Biochemist: The nanobody covers a patch of β-strand, flanked by helices and loops, on a DUF5619 domain-containing protein from unclassified Chloroflexota.

The target is: MKTLRLCLGEDIQFHEAQNIANAEAAKYLTDPMVLSWLNRKTGRHSPDVDCCREEGKEAWEIYAESRGGTLRVEMASQYVFIFREGLGNQTI

The starting binder is: EVQLVESGGGLVQTGGSLRLSCTASGSISSFGNMGWYRQVPGTQYELVAGILIDGSTIYEDSVKGRFTISRDNAKNTLYLQMNSLKPEDTGMYYCAGRDKVTNLASWGQGTQVTVSS

This is the structural model for those sequences.
């Protein structure tokens, strides 16, 4: 999985983080689709899955990997978003 | 968080037809782009058909002319009409929709399609 690490320098809100993550992913994916995320500041993640445990991986990470996650966008100690290619280049 | 539930899978002979349905627990209109994906065990999820927010559709080459994706917001349902089915169409079929605002994908649990020769 490719990882992009963004150093934003300041505390940002989740909505802004979503916008930044989507914009960064669009530089590498034709149709970026968010599979999962973690808010490191609160410990909350989406989707709210608890089905799987692996050493060194959380349920939200396993969820994204099983669905073909290829791009991880990390915002220092604040947020993580996992993407896959959606609809844009899987035809023709 | 909107839930998606697939139905309509089953066992069918080569040349047969199935219609898959994907029903949302909330409003399907909260989704932008939607699609059907399939997986054979041990493989990656493969996009089968997609429908964009503007209504345009895309298809994997192997299903063009045989499969039709459609979306009915009033019935809160995404459909996949599968005609002229082949054994290689066998797999678990998943519906996915992306929230218009967050771009977070919601996935169903899958429905099995098995095409016998």
């Amino acid at each position: 999985m490719k990882t992009l690490r963004l150093c934003l320098g300041e505390d940002i809100q989740f909505h802004e983080a979503q916008n930044i993550a989507n914009a960064e992913a669009a530089k590498y994916l034709t149709d970026p689709m968010v599979l999962s995320w973690l808010n490191r500041k609160t410990g909350r993640h989406s989707p709210d899955v608890d089905c799987c445990r692996e050493e060194g991986k959380e349920a939200w990470e396993i969820y994204a990997e099983s669905r073909g996650g290829t791009l991880r966008v990390e915002m220092a100690s604040q947020y993580v978003f996992i993407f896959r290619e959606g609809l844009g280049n899987q035809t023709i | 968080e909107v839930q998606l539930v697939e139905s309509g899978g089953g066992l069918v002979q080569t040349g047969g037809s199935l219609r898959l349905s994907c029903t949302a627990s909330g409003s399907i209109s909260s989704f932008g782009n939607m699609g059907w994906y399939r997986q054979v065990p041990g493989t990656q999820y493969e996009l089968v058909a997609g429908i964009l927010i503007d209504g345009s559709t895309i298809y994997e080459d192997s299903v063009k002319g045989r499969f039709t994706i459609s979306r009915d917001n009033a019935k809160n349902t995404l459909y996949l009409q599968m005609n002229s089915l082949k054994p290689e169409d066998t797999g678990m079929y998943y519906c996915a929709g992306r929230d218009k605002v967050t771009n977070l994908a919601s996935w169903g649990q899958g429905t099995q399609v098995t095409v016998s020769s």

How do they meet?

Structural biologist: The binder's CDR3 pairs backbone to backbone with the target strand at V34. CDR1 and CDR2 gather around target L87, and the framework lies against target S66, R67 and R84. Numbering is sequential along each chain, with no antibody scheme. All structures and binding outcomes here are a model's predictions, computed rather than measured.

Biochemist: Binder L52 rests on target L87, and binder L104 on target V34. What does L52Y/L104T do?

Structural biologist: It scores about level with the start, which remains the best design so far. Both new side chains keep the old partners, suggesting some tolerance at these positions.

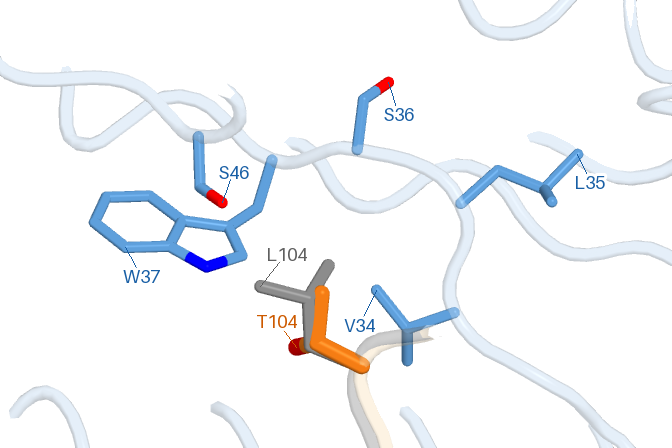
L104T beside target V34, W37 and S46, with the old side chain gray, the new one orange and target residues blue. Each close-up shows one of several predicted models, with close polar atoms joined by dashes; only those that persist from model to model count as bonds in the text.

Biochemist: N103K/L104Y replaces that same leucine along with binder N103, which hydrogen-bonds to target N22 and the backbones of P32 and V34.

Structural biologist: This mutant scores below the start. Y104 reaches target W37 and hydrogen-bonds to S46, but K103 only grazes the strand. Losing the asparagine's bonds may outweigh whatever the tyrosine adds.

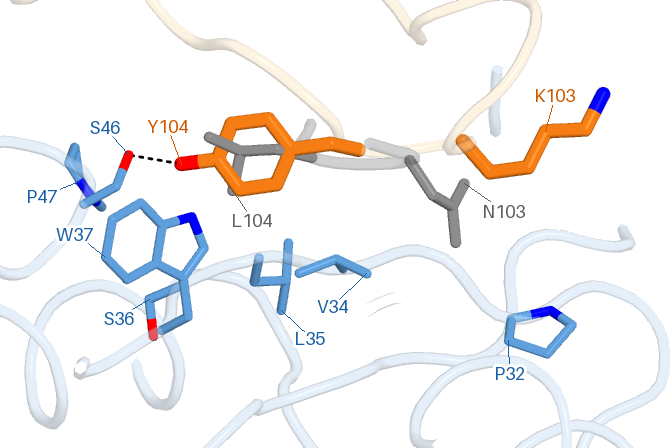
N103K/L104Y with target P32, V34, W37 and S46.

Biochemist: And Y59R/T102F? Binder Y59 hardly reaches target T91, while binder T102 sits against target Q18.

Structural biologist: It scores far below the start, and the model cannot place the binder reliably. Phenylalanine may be too bulky beside the target helix, but either substitution could be responsible.

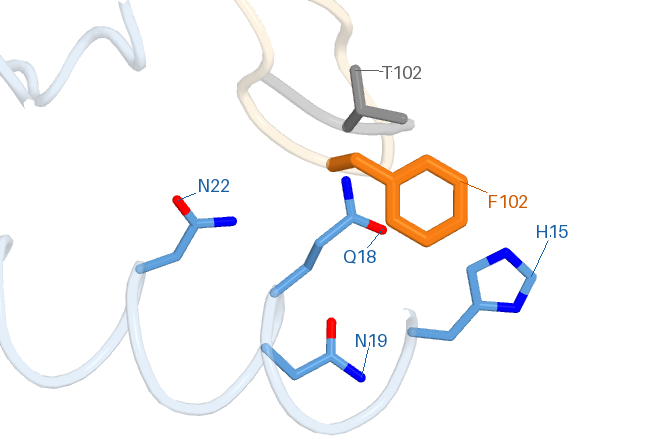
T102F near target H15, Q18, N19 and N22.

Biochemist: What about L104W alone, enlarging the CDR3 leucine on target V34?

Structural biologist: That scores far below the start. No dependable binding geometry emerges, so there are no contacts to explain the drop.

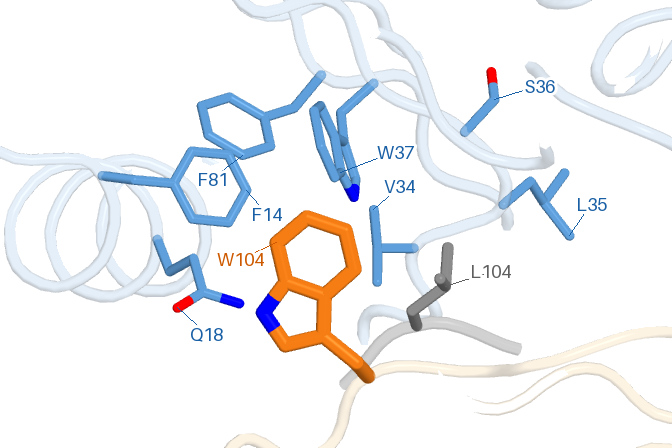
L104W among target F14, Q18, V34 and W37.

Biochemist: N103T puts another small polar residue in place of the asparagine bonded to target N22, P32 and V34. How does it fare?

Structural biologist: It scores far below the starting design, with the binder's placement uncertain. Threonine is shorter and branches near the backbone, so it probably cannot reproduce the amide's hydrogen bonding.

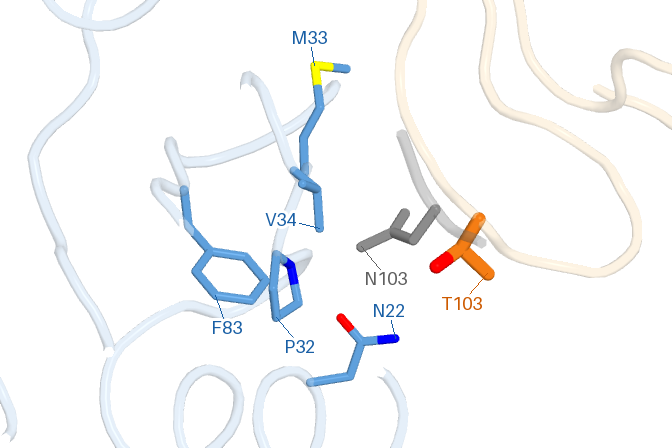
N103T with target N22, P32, M33 and V34.

Biochemist: Take N33L/R98K. Binder N33 touches target L87. Binder R98 forms a salt bridge with target D31, bonds to the P32 backbone and leans on M33.

Structural biologist: This pair scores above the start and becomes the best design so far. The binder shifts, with L33 covering target G86 and L87, K98 keeping the salt bridge, and framework Y37 gaining a hydrogen bond to the target G86 backbone. Binder N103 loses its bond to target P32. Leucine plausibly suits the nonpolar loop surface better than asparagine, though the two substitutions aren't separated here.

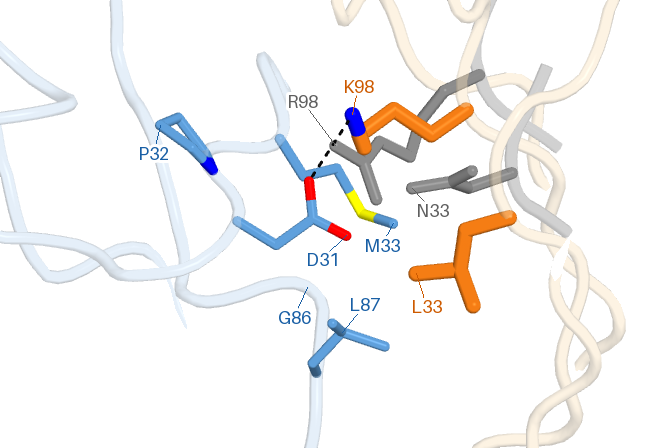
N33L/R98K with target D31, M33, G86 and L87.

Biochemist: On that background, what does L104W do to the position over target V34?

Structural biologist: Now it scores above the best design so far and is carried forward. The indole spreads across target V34, L35, S36, W37, S46 and P47, likely burying more surface than leucine. The same substitution hurts the starting design, so perhaps the shift accompanying N33L/R98K gives the ring a place to settle.

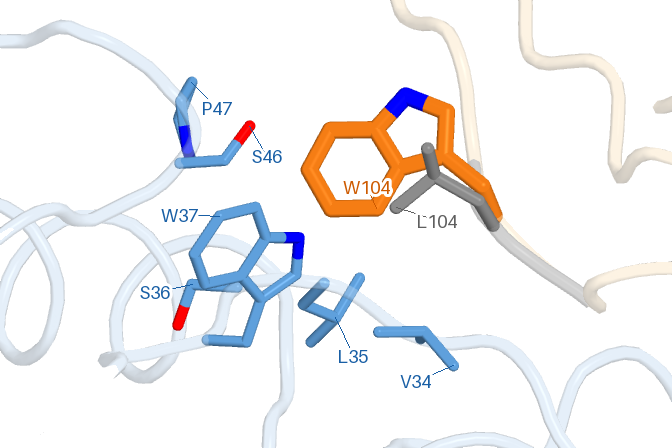
L104W against target V34 through W37, S46 and P47.

Biochemist: In S56F/N103L, binder S56 has no lasting target contact, while binder N103 still bonds to target N22 and V34.

Structural biologist: The mutant scores far below the best design so far. F56 finds no steady partner either. L103 preserves the packing and backbone pairing but cannot hydrogen-bond through its side chain to target N22, which is the likelier cost.

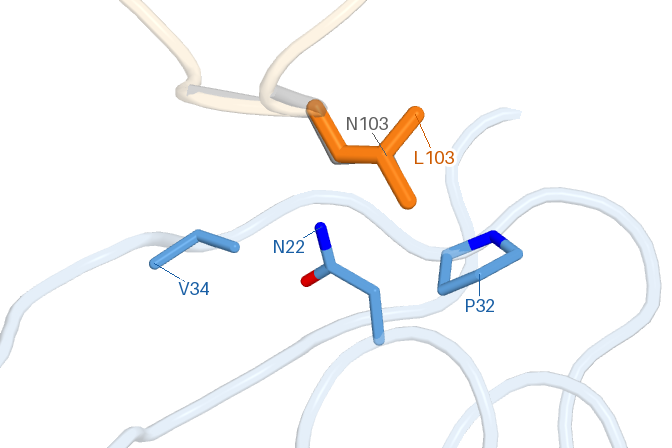
N103L beside target N22, P32 and V34.

Biochemist: How about K98R/W104Y, changing the lysine paired with target D31 and the tryptophan on the target strand?

Structural biologist: It scores below the best design so far. R98 retains the salt bridge. Y104 hydrogen-bonds to target S46 but gives up L35, S36 and P47. The smaller ring's reduced coverage may matter, as may the arginine.

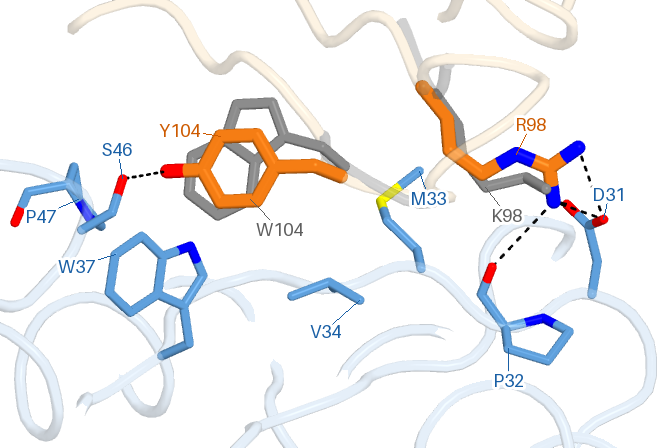
K98R/W104Y with target D31, V34, W37 and S46.

Biochemist: And K98S/W104P, at the same salt bridge and strand contact?

Structural biologist: That scores far below the best design so far and yields no trustworthy complex. Serine has no charge to offer target D31, and proline lacks both the broad ring and a backbone NH, so either could plausibly unsettle CDR3.

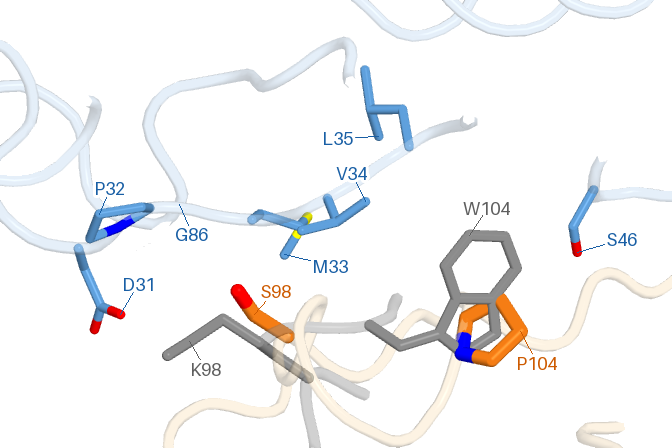
K98S/W104P laid onto the earlier design's pose, with target D31, M33, V34 and S46.

Biochemist: Binder L33 covers target G86 and L87, and binder T102 touches target Q18 while its backbone bonds to N22. What happens with L33Y/T102Y?

Structural biologist: Together they score far below the best design so far. Y33 leaves target G86 and hydrogen-bonds to D31, while Y102 keeps the threonine's partners. Framework contacts rearrange near target S66 and G68, hinting that the larger rings displace the binder, but the contacts don't explain so large a fall.

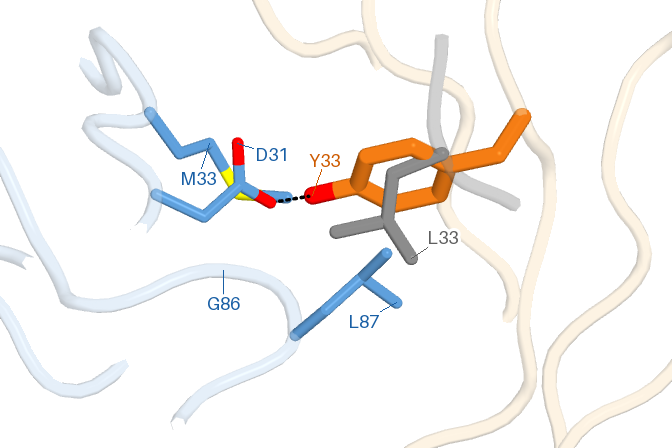
L33Y with target D31, M33, G86 and L87.

Biochemist: L52P/I58Y changes two CDR2 residues that both lie against target L87. Where does that land?

Structural biologist: It scores above the best design so far, and both substitutions are kept. P52 and Y58 still meet target L87, while binder L33 gains target D31 and M33, and binder Y37 also reaches that methionine. A stiffer CDR2 with a broader side chain may seat the binder more snugly, though neither substitution can be credited alone.

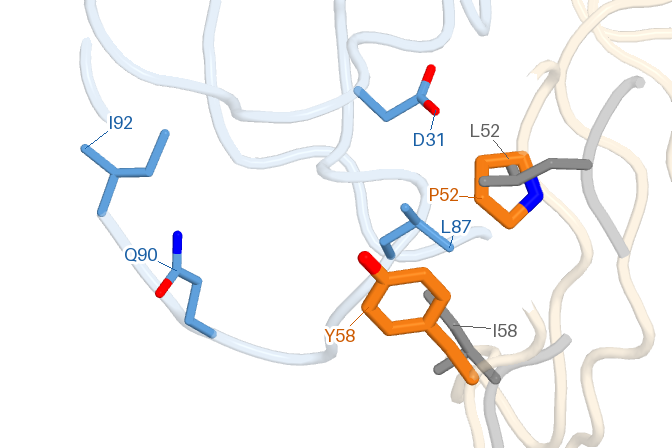
L52P/I58Y around target L87, with D31, Q90 and I92.

Biochemist: What about K98R by itself? The lysine pairs with target D31, bonds to the P32 backbone and contacts M33.

Structural biologist: Although the charge is unchanged, it scores far below the best design so far, and the docking becomes uncertain. Arginine makes the salt bridge in earlier backgrounds, so I infer that this arrangement has less room for its wide guanidinium group.

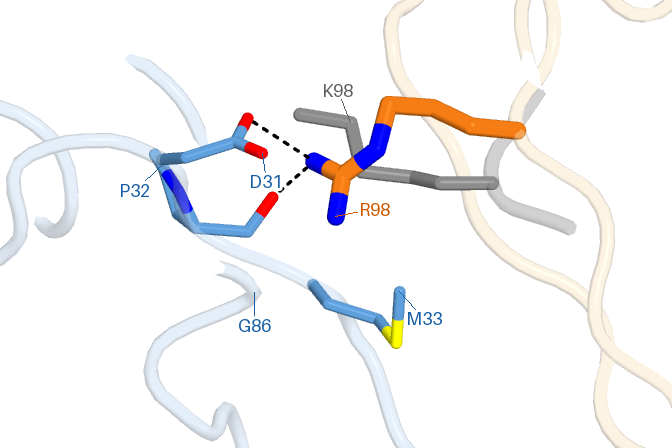
K98R near target D31, P32, M33 and G86.

Biochemist: Consider L33V/T102V. Binder L33 now spans target D31, M33, G86 and L87, and binder T102 remains by target Q18 and N22.

Structural biologist: This mutant also scores far below the best design so far, without a reliable bound structure. Valine may be too short at 33, or the threonine hydroxyl may matter at 102.

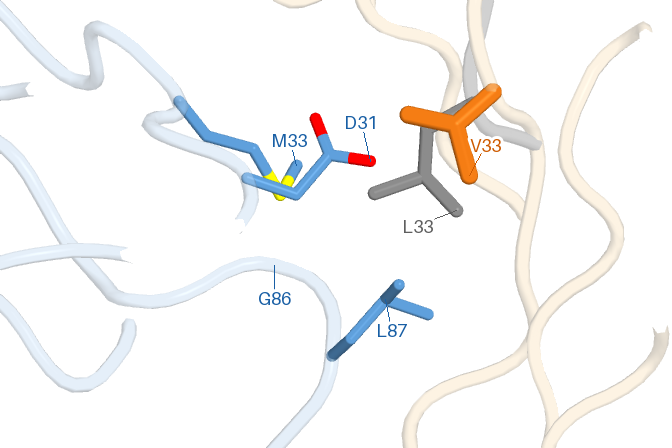
L33V laid onto the earlier design's pose, with target D31, M33, G86 and L87.

Biochemist: N103K/W104Y replaces the asparagine bonded to target N22 and the tryptophan lying along the target strand. What is predicted?

Structural biologist: It scores far below the best design so far. K103 keeps the backbone pairing with target V34 but loses the N22 hydrogen bond. Y104 again bonds to target S46 while covering less than tryptophan. Both losses may contribute.

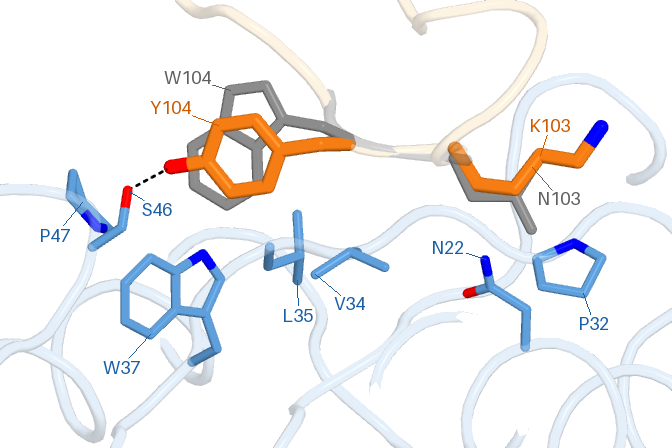
N103K/W104Y with target N22, V34, W37 and S46.

Biochemist: Binder A96 only brushes target M33, as binder V101 does target N22. What does A96L/V101F give?

Structural biologist: The pair scores below the best design so far. F101 stays peripheral. L96 does reach target M33, but binder L33 and Y37 lose hold of it, so the added bulk may simply displace existing packing.

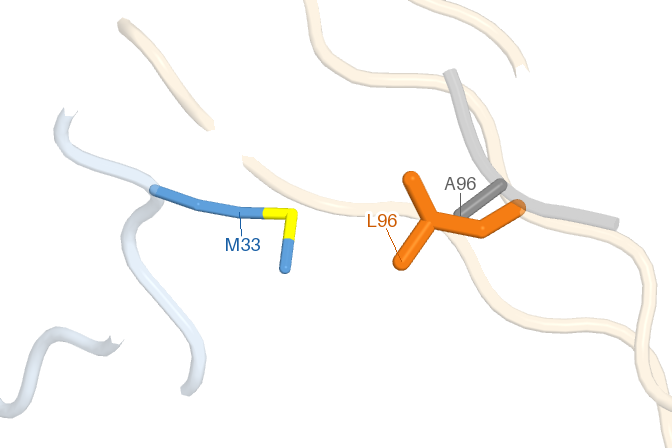
A96L beside target M33.

Biochemist: And G50L/A105H? Binder G50 is just within reach of target L87. Binder A105 rests on target M33 and pairs with the V34 backbone.

Structural biologist: It scores far below the best design so far, and the model finds no convincing fit. One or both sites probably lack space for a large side chain.

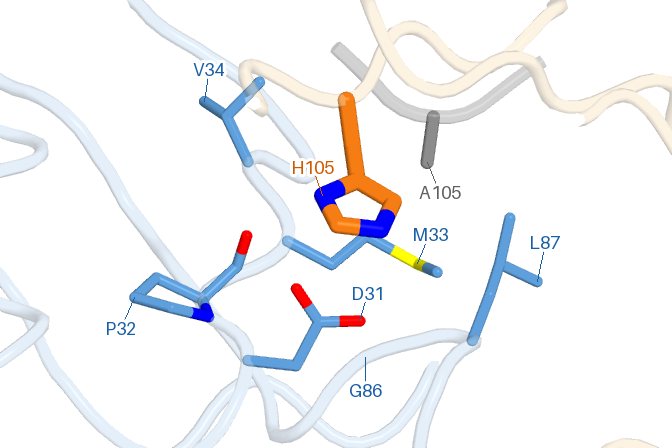
A105H among target D31, M33, V34 and L87.

Biochemist: What of N103V, at the asparagine contacting target N22, P32 and V34?

Structural biologist: Valine scores far below the best design so far, leaving the complex poorly defined. Like threonine, leucine and lysine, it lacks the amide that seems to suit target N22.

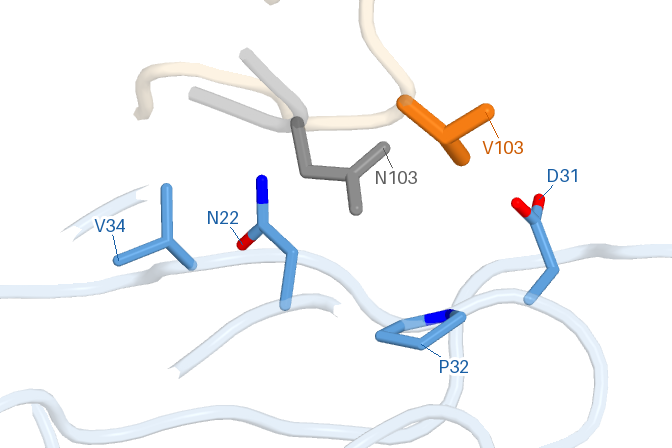
N103V with target N22, D31, P32 and V34.

Biochemist: Which design comes out best overall?

Structural biologist: The one carrying N33L/L52P/I58Y/R98K/L104W, which scores far above the start and has a confidently predicted interface.

Its sequence is: EVQLVESGGGLVQTGGSLRLSCTASGSISSFGLMGWYRQVPGTQYELVAGIPIDGSTYYEDSVKGRFTISRDNAKNTLYLQMNSLKPEDTGMYYCAGKDKVTNWASWGQGTQVTVSS

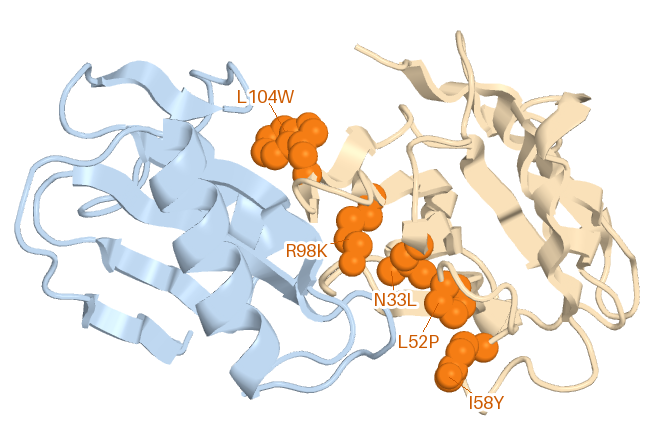
The final complex, with the target pale blue, the binder pale orange and side chains that differ from the start as orange spheres.

Biochemist: So what does this target want from a binder?

Structural biologist: The predictions favor a CDR3 that pairs with target V34 through the backbones of binder 103 and 105. They prefer asparagine at 103 for target N22 and lysine at 98 for target D31. Tryptophan at 104 covers the strand, but helps only once N33L/R98K is present. Around target L87 they favor nonpolar packing from binder L33, P52 and Y58, while framework Y37, Q44, Y45 and L47 add hydrogen bonds.

They disfavor replacing binder N103, or swapping K98 for arginine in the finished interface. Added bulk at binder 50, 96, 101, 102 or 105, and tyrosine or valine at 33, also look risky, though that evidence comes only from paired substitutions.